Biochemist: The target is a polyhydroxyalkanoic acid system family protein from Gammaproteobacteria: MADIQLSKSHQMTQQEARSKVDELTQQLETDLGLSTKWLDDNRLSFERSGAKGLITLQEQQVTVEVKLGFLLKAMKGTIEKELEKSLTQAFS

The starting antibody Fv, with heavy (HC) and light (LC) chains each numbered sequentially, is: VH: EVQLVESGGGVVQPGGSLRLSCAVSGFIFSDYHMHWVRQAPGKGLDWVSLIFGFLGATYYADSVKGRFTISRDSSKNSLYLQMNSLRTEDTALYYCAKITVGEDDLDIVTIDIWGQGTMVTVSS VL: DIQMTQSPSSLSASVGDRVTITCRASQSIGGQLNWYQQKPGKAPKLLIYVTSRLASGVPSRFSGSGSGTDFTLTISSLQPEDFATYYCQQELSQPATFGPGTKVDIK

The predicted pose of the binder on its target:
Amino acid sequence: MADIQLSKSHQMTQQEARSKVDELTQQLETDLGLSTKWLDDNRLSFERSGAKGLITLQEQQVTVEVKLGFLLKAMKGTIEKELEKSLTQAFS
Amino acid sequence: EVQLVESGGGVVQPGGSLRLSCAVSGFIFSDYHMHWVRQAPGKGLDWVSLIFGFLGATYYADSVKGRFTISRDSSKNSLYLQMNSLRTEDTALYYCAKITVGEDDLDIVTIDIWGQGTMVTVSS
Amino acid sequence: DIQMTQSPSSLSASVGDRVTITCRASQSIGGQLNWYQQKPGKAPKLLIYVTSRLASGVPSRFSGSGSGTDFTLTISSLQPEDFATYYCQQELSQPATFGPGTKVDIK
Repeated sequence: MADIQLSKSHQMTQQEARSKVDELTQQLETDLGLSTKWLDDNRLSFERSGAKGLITLQEQQVTVEVKLGFLLKAMKGTIEKELEKSLTQAFS
Repeated sequence: EVQLVESGGGVVQPGGSLRLSCAVSGFIFSDYHMHWVRQAPGKGLDWVSLIFGFLGATYYADSVKGRFTISRDSSKNSLYLQMNSLRTEDTALYYCAKITVGEDDLDIVTIDIWGQGTMVTVSS
Repeated sequence: DIQMTQSPSSLSASVGDRVTITCRASQSIGGQLNWYQQKPGKAPKLLIYVTSRLASGVPSRFSGSGSGTDFTLTISSLQPEDFATYYCQQELSQPATFGPGTKVDIK
């Protein structure tokens, strides 16, 4: 079960949406030290010590799911707010 | 290989200040959570402070809160502990230590890498 | 904060003895309990994590057991290099508190 689950609608092509995810993850790698990896054309995994996440691209929706270990659960609200802000900015 | 090397210890009078450093090698510093743990001569281990690699949130033991500040500088791969208003009970060997979290089970948390410590003596 | 206690505070034993050290938490920590060995002048070394899992390179004479609030470290046949102080530590919540230690000395 994911501790955080966020979604945003979009009207982009897959290519455009993928480019936005690359921009988002580059910013997150710089700001938060995440390690990222595309699993296939539509799914990007990201991780950092104590957290794992998945970004899934669909035709009209992007979904972000994050699982947090014990060490980071106290920061769930802060993490969720930052992710939602970043997702809204990328897919607005 | 991951290594941690503490420095900055010394002898200081009560009320004085010291800044401890922990040089980190062998991993991307910003990805990891770090502790300062201390041990008074002949005593047990005493948790001091934590900095999360994620977002840089910080936590302190009640005994040092308001006097000590943990920080990091990722460009120098270094962790710091600024110690102000030192008291004789702060006399201890100070270790920096890395927290490791399991890849498959995020709830496995260990302190598996320790430096050799730097000695702080607070006396007149 | 979760308080940790250890028993005994010290013990004397001979090479070949079976040694048992206990650790108790003030509230349930499930299985989030680690054991560390510390020799004089050295940094602590992780022995056991998650109650019973041996860290890399730790001899099989070390074992851990327990759950909830009560935990045990056992050395099945004490060796000369095992004379040290042993600390338990909970990692369920911060602050990640340590037990006061159990010193194992030569008899």

Structural biologist: Every structure and outcome here is a model's prediction rather than an experimental finding.

Biochemist: Is HC H33→I, in CDR-H1, affinity-enhancing, affinity-reducing or affinity-neutral?

Structural biologist: The starting design has no reliable placement on the target, so the histidine's partners are unknown. The mutation is predicted to be affinity-neutral. The variant's placement is also uncertain, and the starting design remains our template.

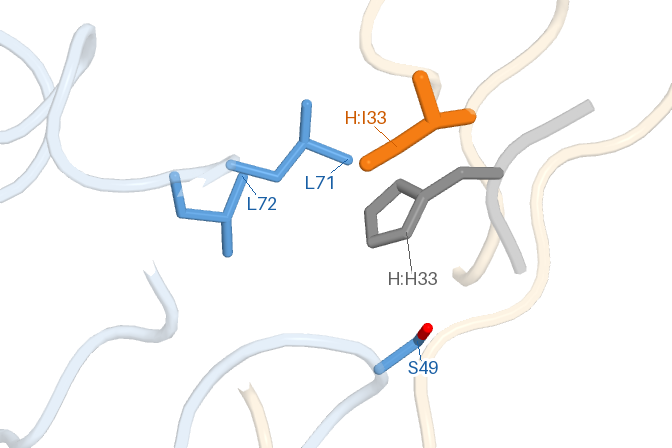
HC H33→I, with the old side chain gray, the new one orange, and target S49, L71 and L72 blue. Here and below, any dashes link polar atoms that lie close in one sampled model; the text follows the consensus of the predictions, so the two can differ.

Biochemist: Does the antibody bind better with HC F52→Y and F54→I, in CDR-H2?

Structural biologist: Neither phenylalanine has assignable contacts. No, predicted binding is worse. One site gains a hydroxyl and the other loses its ring, but without a dependable structure I can't say which matters.

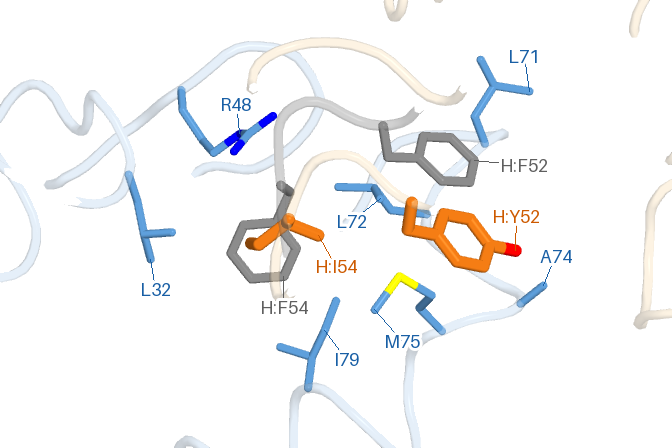
HC F52→Y and F54→I, with target residues including R48, L71, L72 and M75.

Biochemist: Does HC V101→K, in CDR-H3, cost us anything?

Structural biologist: What the valine touches is uncertain. Yes, some binding is lost in the prediction. A small hydrophobic side chain becomes long and positive, though no trustworthy contacts explain the loss.

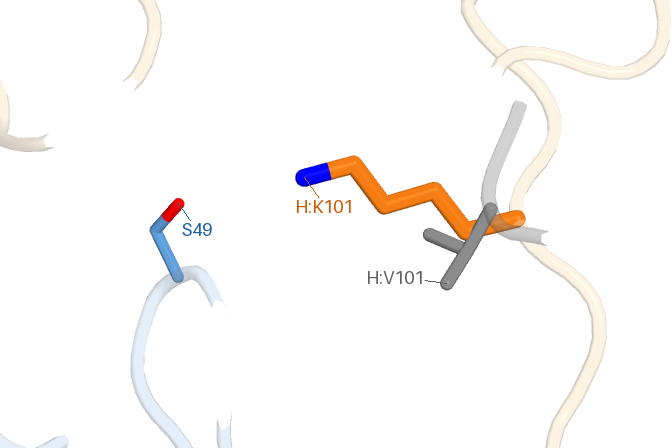
HC V101→K and target S49, with the old binder overlaid on the new pose.

Biochemist: Suppose we introduce HC D107→A in CDR-H3 and LC L92→I in CDR-L3. What happens?

Structural biologist: Neither original residue can be located against the target. Computed binding decreases. The variant drops a negative charge and reshapes a hydrophobic side chain, but its docking is too doubtful to suggest a cause.

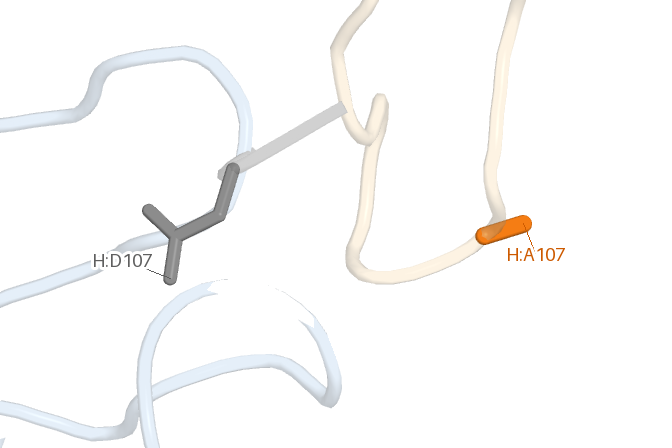
HC D107→A, with no target residue near enough to draw.

Biochemist: Do HC F52→K and A57→S, in CDR-H2, raise, lower or preserve binding?

Structural biologist: The original contacts are again unresolved. The pair lowers predicted binding. Making this loop more polar may be unfavorable, though I have no firm structure to support that.

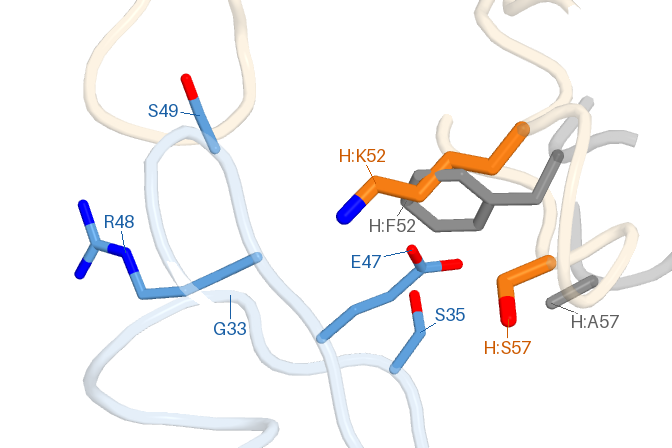
HC F52→K and A57→S near target E47, R48 and S49, with the old binder overlaid on the new pose.

Biochemist: Does HC D107→Y sacrifice binding strength?

Structural biologist: The aspartate has no established partner in this template. Yes, modelled strength is sacrificed. The tyrosine can't be placed either, but this lone mutation suggests that a small acid suits the position better than a bulky ring.

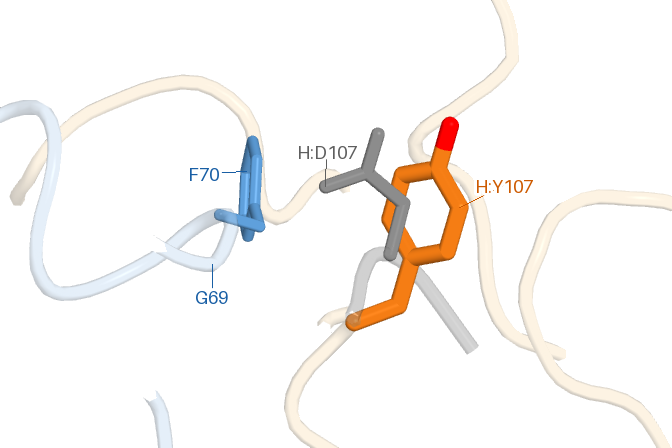
HC D107→Y with target G69 and F70.

Biochemist: How would you categorise HC G53→S, in CDR-H2?

Structural biologist: The glycine's surroundings are undetermined. The mutation is predicted to be affinity-enhancing. The complex now has a credible arrangement, with the serine hydrogen-bonding to target R48, on a strand. That bond may help, as may the reduced loop flexibility that comes with replacing glycine. This variant becomes the template.

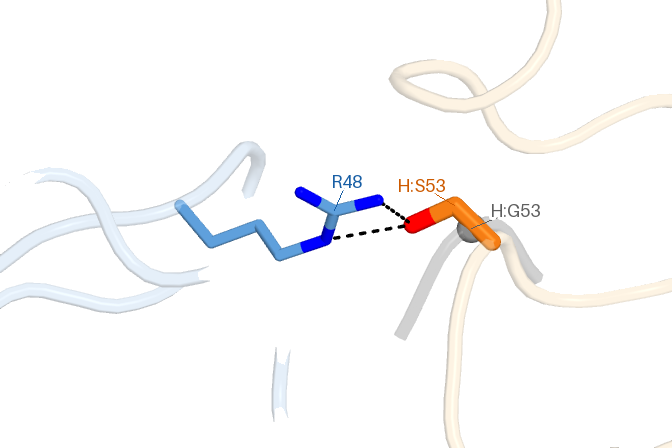
HC G53→S with target R48.

Biochemist: Is binding better with HC S53→A, plus HC L106→I and V109→A in CDR-H3?

Structural biologist: HC S53 bonds to target R48, HC L106 rests against target G50, A51, K52, K67 and L68, and HC V109 grazes target L71. Yes, predicted binding is better, and all three mutations enter the template.

HC A53 only brushes target R48, so the serine's bond appears dispensable. HC I106 keeps the leucine's partners and adds target G69, while HC A109 still skims target L71. Elsewhere, HC L55 gains target T78 and HC V101 loses target G50. Isoleucine may fit the glycine-containing loops more closely, but no single mutation can take the credit.

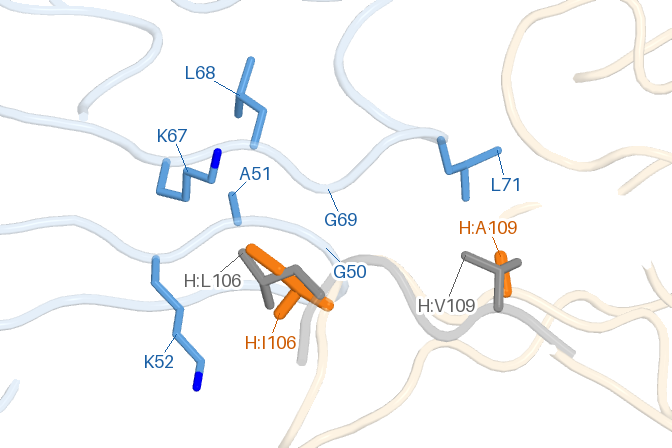
HC L106→I and V109→A, with target G50 to K52, K67 to G69, and L71.

Biochemist: Is there a cost to LC L92→K?

Structural biologist: The leucine lies against target F70. No cost is expected; binding holds about level. Lysine meets the same ring, probably through the hydrocarbon part of its side chain. The template keeps leucine.

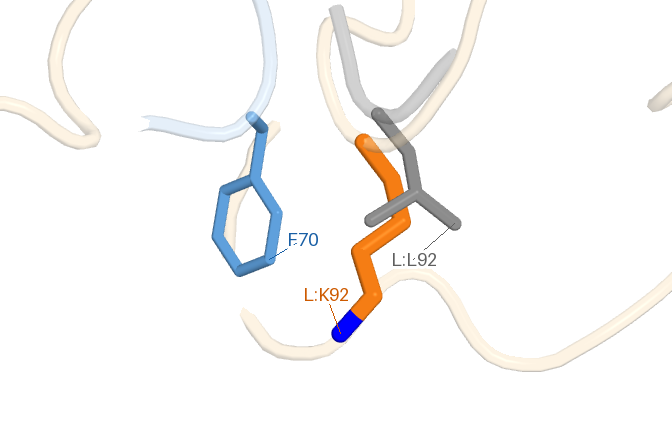
LC L92→K with target F70.

Biochemist: What happens with HC F54→Y, D104→Q and I106→S together?

Structural biologist: HC F54 nestles among target R48, L72, M75 and I79. In CDR-H3, HC D104 just reaches target K52, and HC I106 covers target G50 to K52 and K67 to G69. Predicted binding decreases sharply, and the complex is no longer well defined. Losing isoleucine's hydrophobic bulk is a plausible cause, though the added hydroxyl at HC 54 or the lost charge could contribute.

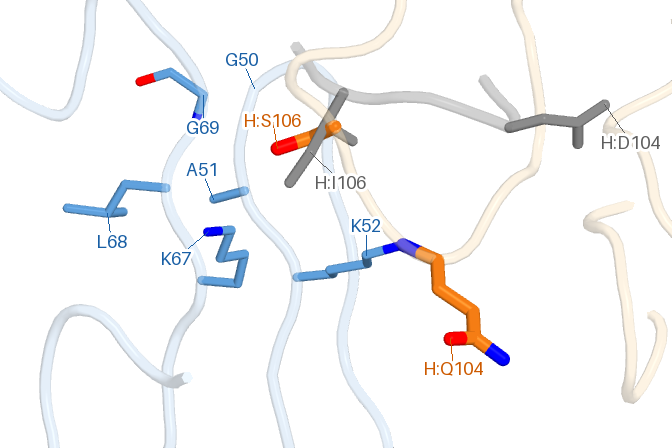
HC I106→S and D104→Q, with target G50 to K52 and K67 to G69.

Biochemist: Do HC A53→E, L55→R and D107→K raise, lower or preserve binding?

Structural biologist: HC A53 lightly touches target R48, and HC L55 contacts target L32, M75, T78, I79 and E82. HC D107 leans on target F70 and hydrogen-bonds to its backbone. The mutations greatly lower computed binding, leaving no reliable docking. Arginine probably suits that largely hydrophobic patch poorly, and lysine's side chain cannot accept a hydrogen bond as aspartate's can, but the effects can't be separated.

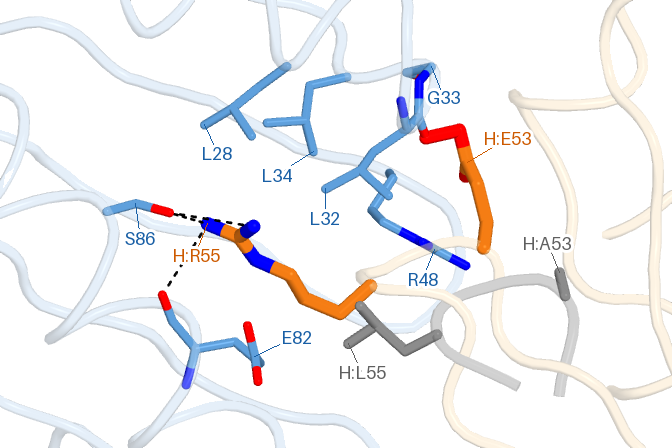
HC L55→R and A53→E, with target residues including L32, R48 and E82.

Biochemist: Do HC Y59→F, I106→Q and A109→I sacrifice strength?

Structural biologist: HC Y59, in CDR-H2, sits against target A74 and hydrogen-bonds to its backbone. HC I106 spans the target's G50 and G69 loops, and HC A109 grazes target L71. Yes, a great deal of predicted strength is sacrificed. The new contacts are uncertain. Phenylalanine lacks the bonding hydroxyl, glutamine makes a packing residue polar, and isoleucine may crowd the alanine's site; any could be responsible.

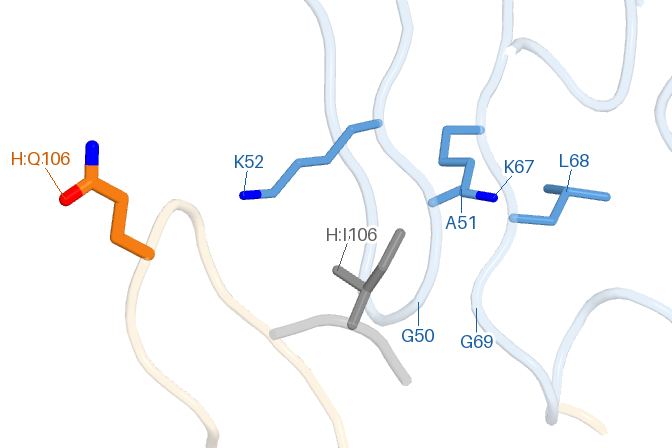
HC I106→Q overlaid on the earlier design's pose, with target G50 to K52 and K67 to G69.

Biochemist: Which category fits LC Q32→I, in CDR-L1?

Structural biologist: The glutamine presses against target F70. The mutation is predicted to be strongly affinity-reducing. Isoleucine still contacts that ring, so the contacts don't explain the drop. A hydrophobic neighbor evidently doesn't guarantee that a hydrophobic replacement helps.

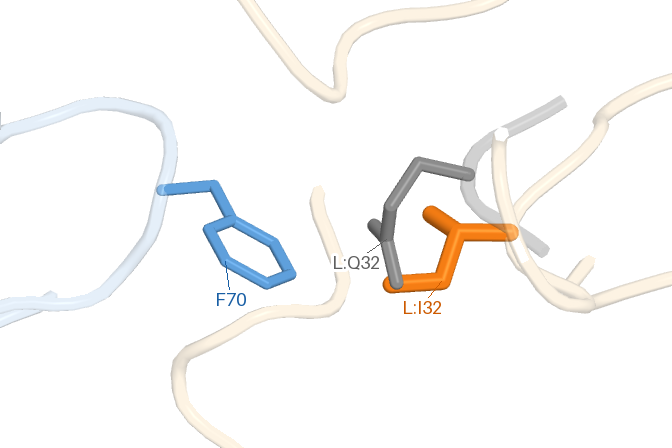
LC Q32→I with target F70.

Biochemist: Does it bind better with HC L50→W and F54→W, in CDR-H2?

Structural biologist: HC L50 hardly reaches target L71, while HC F54 contacts target R48, L72, M75 and I79. No, modelled binding is worse. HC W50 now rests on target L71, and HC W54 picks up target L34 and A51 but gives up M75. The larger rings may fit awkwardly despite their extra reach.

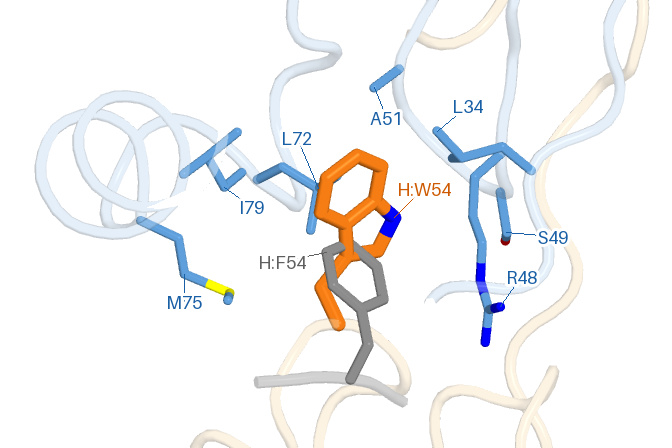
HC F54→W, with target residues including L34, R48, A51, L72, M75 and I79.

Biochemist: Do HC F54→I and LC Q94→L, the latter in CDR-L3, cost us anything?

Structural biologist: HC F54 has those same partners, and LC Q94 makes glancing contact with target L71 and A74. No, the variant gains predicted binding and becomes the template.

HC I54 retains target R48 and M75, and LC L94 settles onto target L71. HC V101 picks up target S49 and G50, while HC H33 loses target L71 and HC L55 loses target T78 and I79. Leucine against leucine is a plausible gain. HC F54→I also appears in the earlier, unfavorable pairing with HC F52→Y on a different template, so its own contribution is unclear.

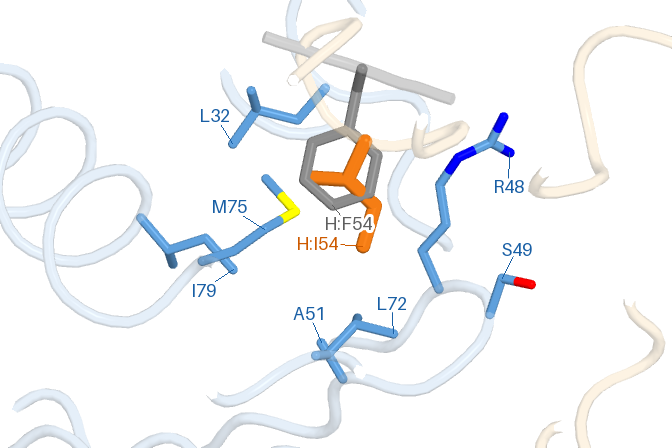
HC F54→I, with target residues including R48, L72, M75 and I79.

Biochemist: What happens if we introduce HC D31→L, Y59→W and I99→V?

Structural biologist: HC D31, in CDR-H1, forms a salt bridge with target R48 and bonds through its own backbone to target S49. HC Y59 bonds to the backbone of target A74, and HC I99, in CDR-H3, brushes target L71. Computed binding decreases steeply, and the variant can't be placed with confidence. Leucine cannot make the salt bridge and tryptophan lacks tyrosine's hydroxyl, so lost polar anchors are a likely explanation.

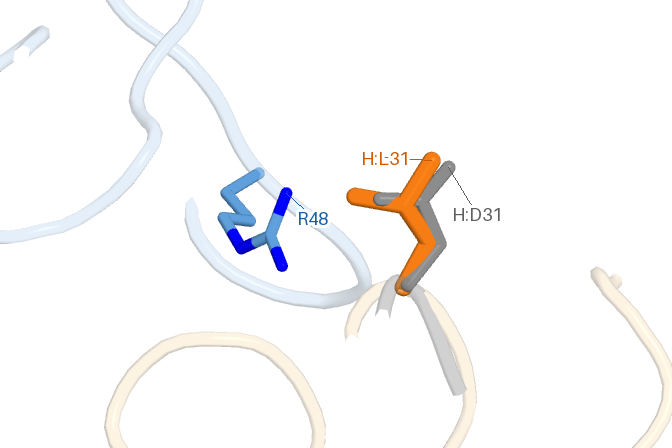
HC D31→L overlaid on the earlier design's pose, with target R48.

Biochemist: Which design comes out best overall?

Structural biologist: The one carrying HC G53→A, F54→I, L106→I and V109→A with LC Q94→L. It is predicted to bind far better than the start, with a confidently modelled interface. Its sequence is: VH: EVQLVESGGGVVQPGGSLRLSCAVSGFIFSDYHMHWVRQAPGKGLDWVSLIFAILGATYYADSVKGRFTISRDSSKNSLYLQMNSLRTEDTALYYCAKITVGEDDIDIATIDIWGQGTMVTVSS VL: DIQMTQSPSSLSASVGDRVTITCRASQSIGGQLNWYQQKPGKAPKLLIYVTSRLASGVPSRFSGSGSGTDFTLTISSLQPEDFATYYCQQELSLPATFGPGTKVDIK

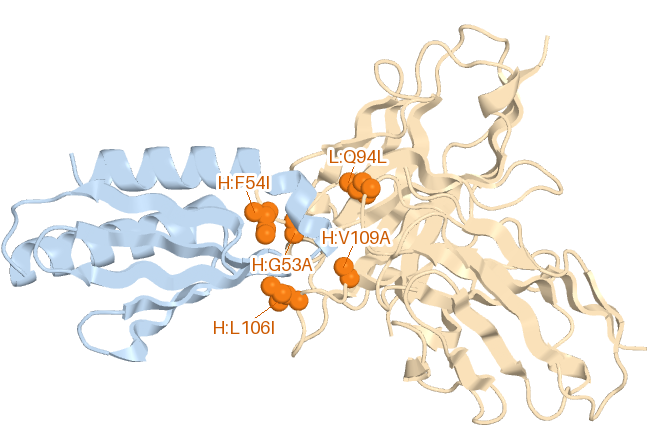
The final complex, with the target pale blue, the binder pale orange and side chains that differ from the start as orange spheres.

Biochemist: So what does this target want from a binder?

Structural biologist: The predictions favor hydrophobic cover for its helical surface. HC F52, I54, L55 and A57 surround target M75, while HC F52, HC A109 and LC L94 meet target L71. Target F70 lies against LC Q32 and LC L92, where lysine is also tolerated. Over the target's loops, branched hydrophobic residues are favored: HC V101 at target S49 and G50, and HC I106 between target G50 and G69.

Polar anchors complete the modelled interface: an acid at HC 31 for target R48, and HC H33, Y59 and D107 bonding to the backbones of target S49, A74 and F70, respectively.

Single mutations argue against isoleucine at LC 32 and, on the poorly defined starting design, lysine at HC 101 or tyrosine at HC 107. Combined mutations suggest, less directly, avoiding polar residues at HC 106, new charges or tryptophans in CDR-H2, and the loss of HC D31 or Y59.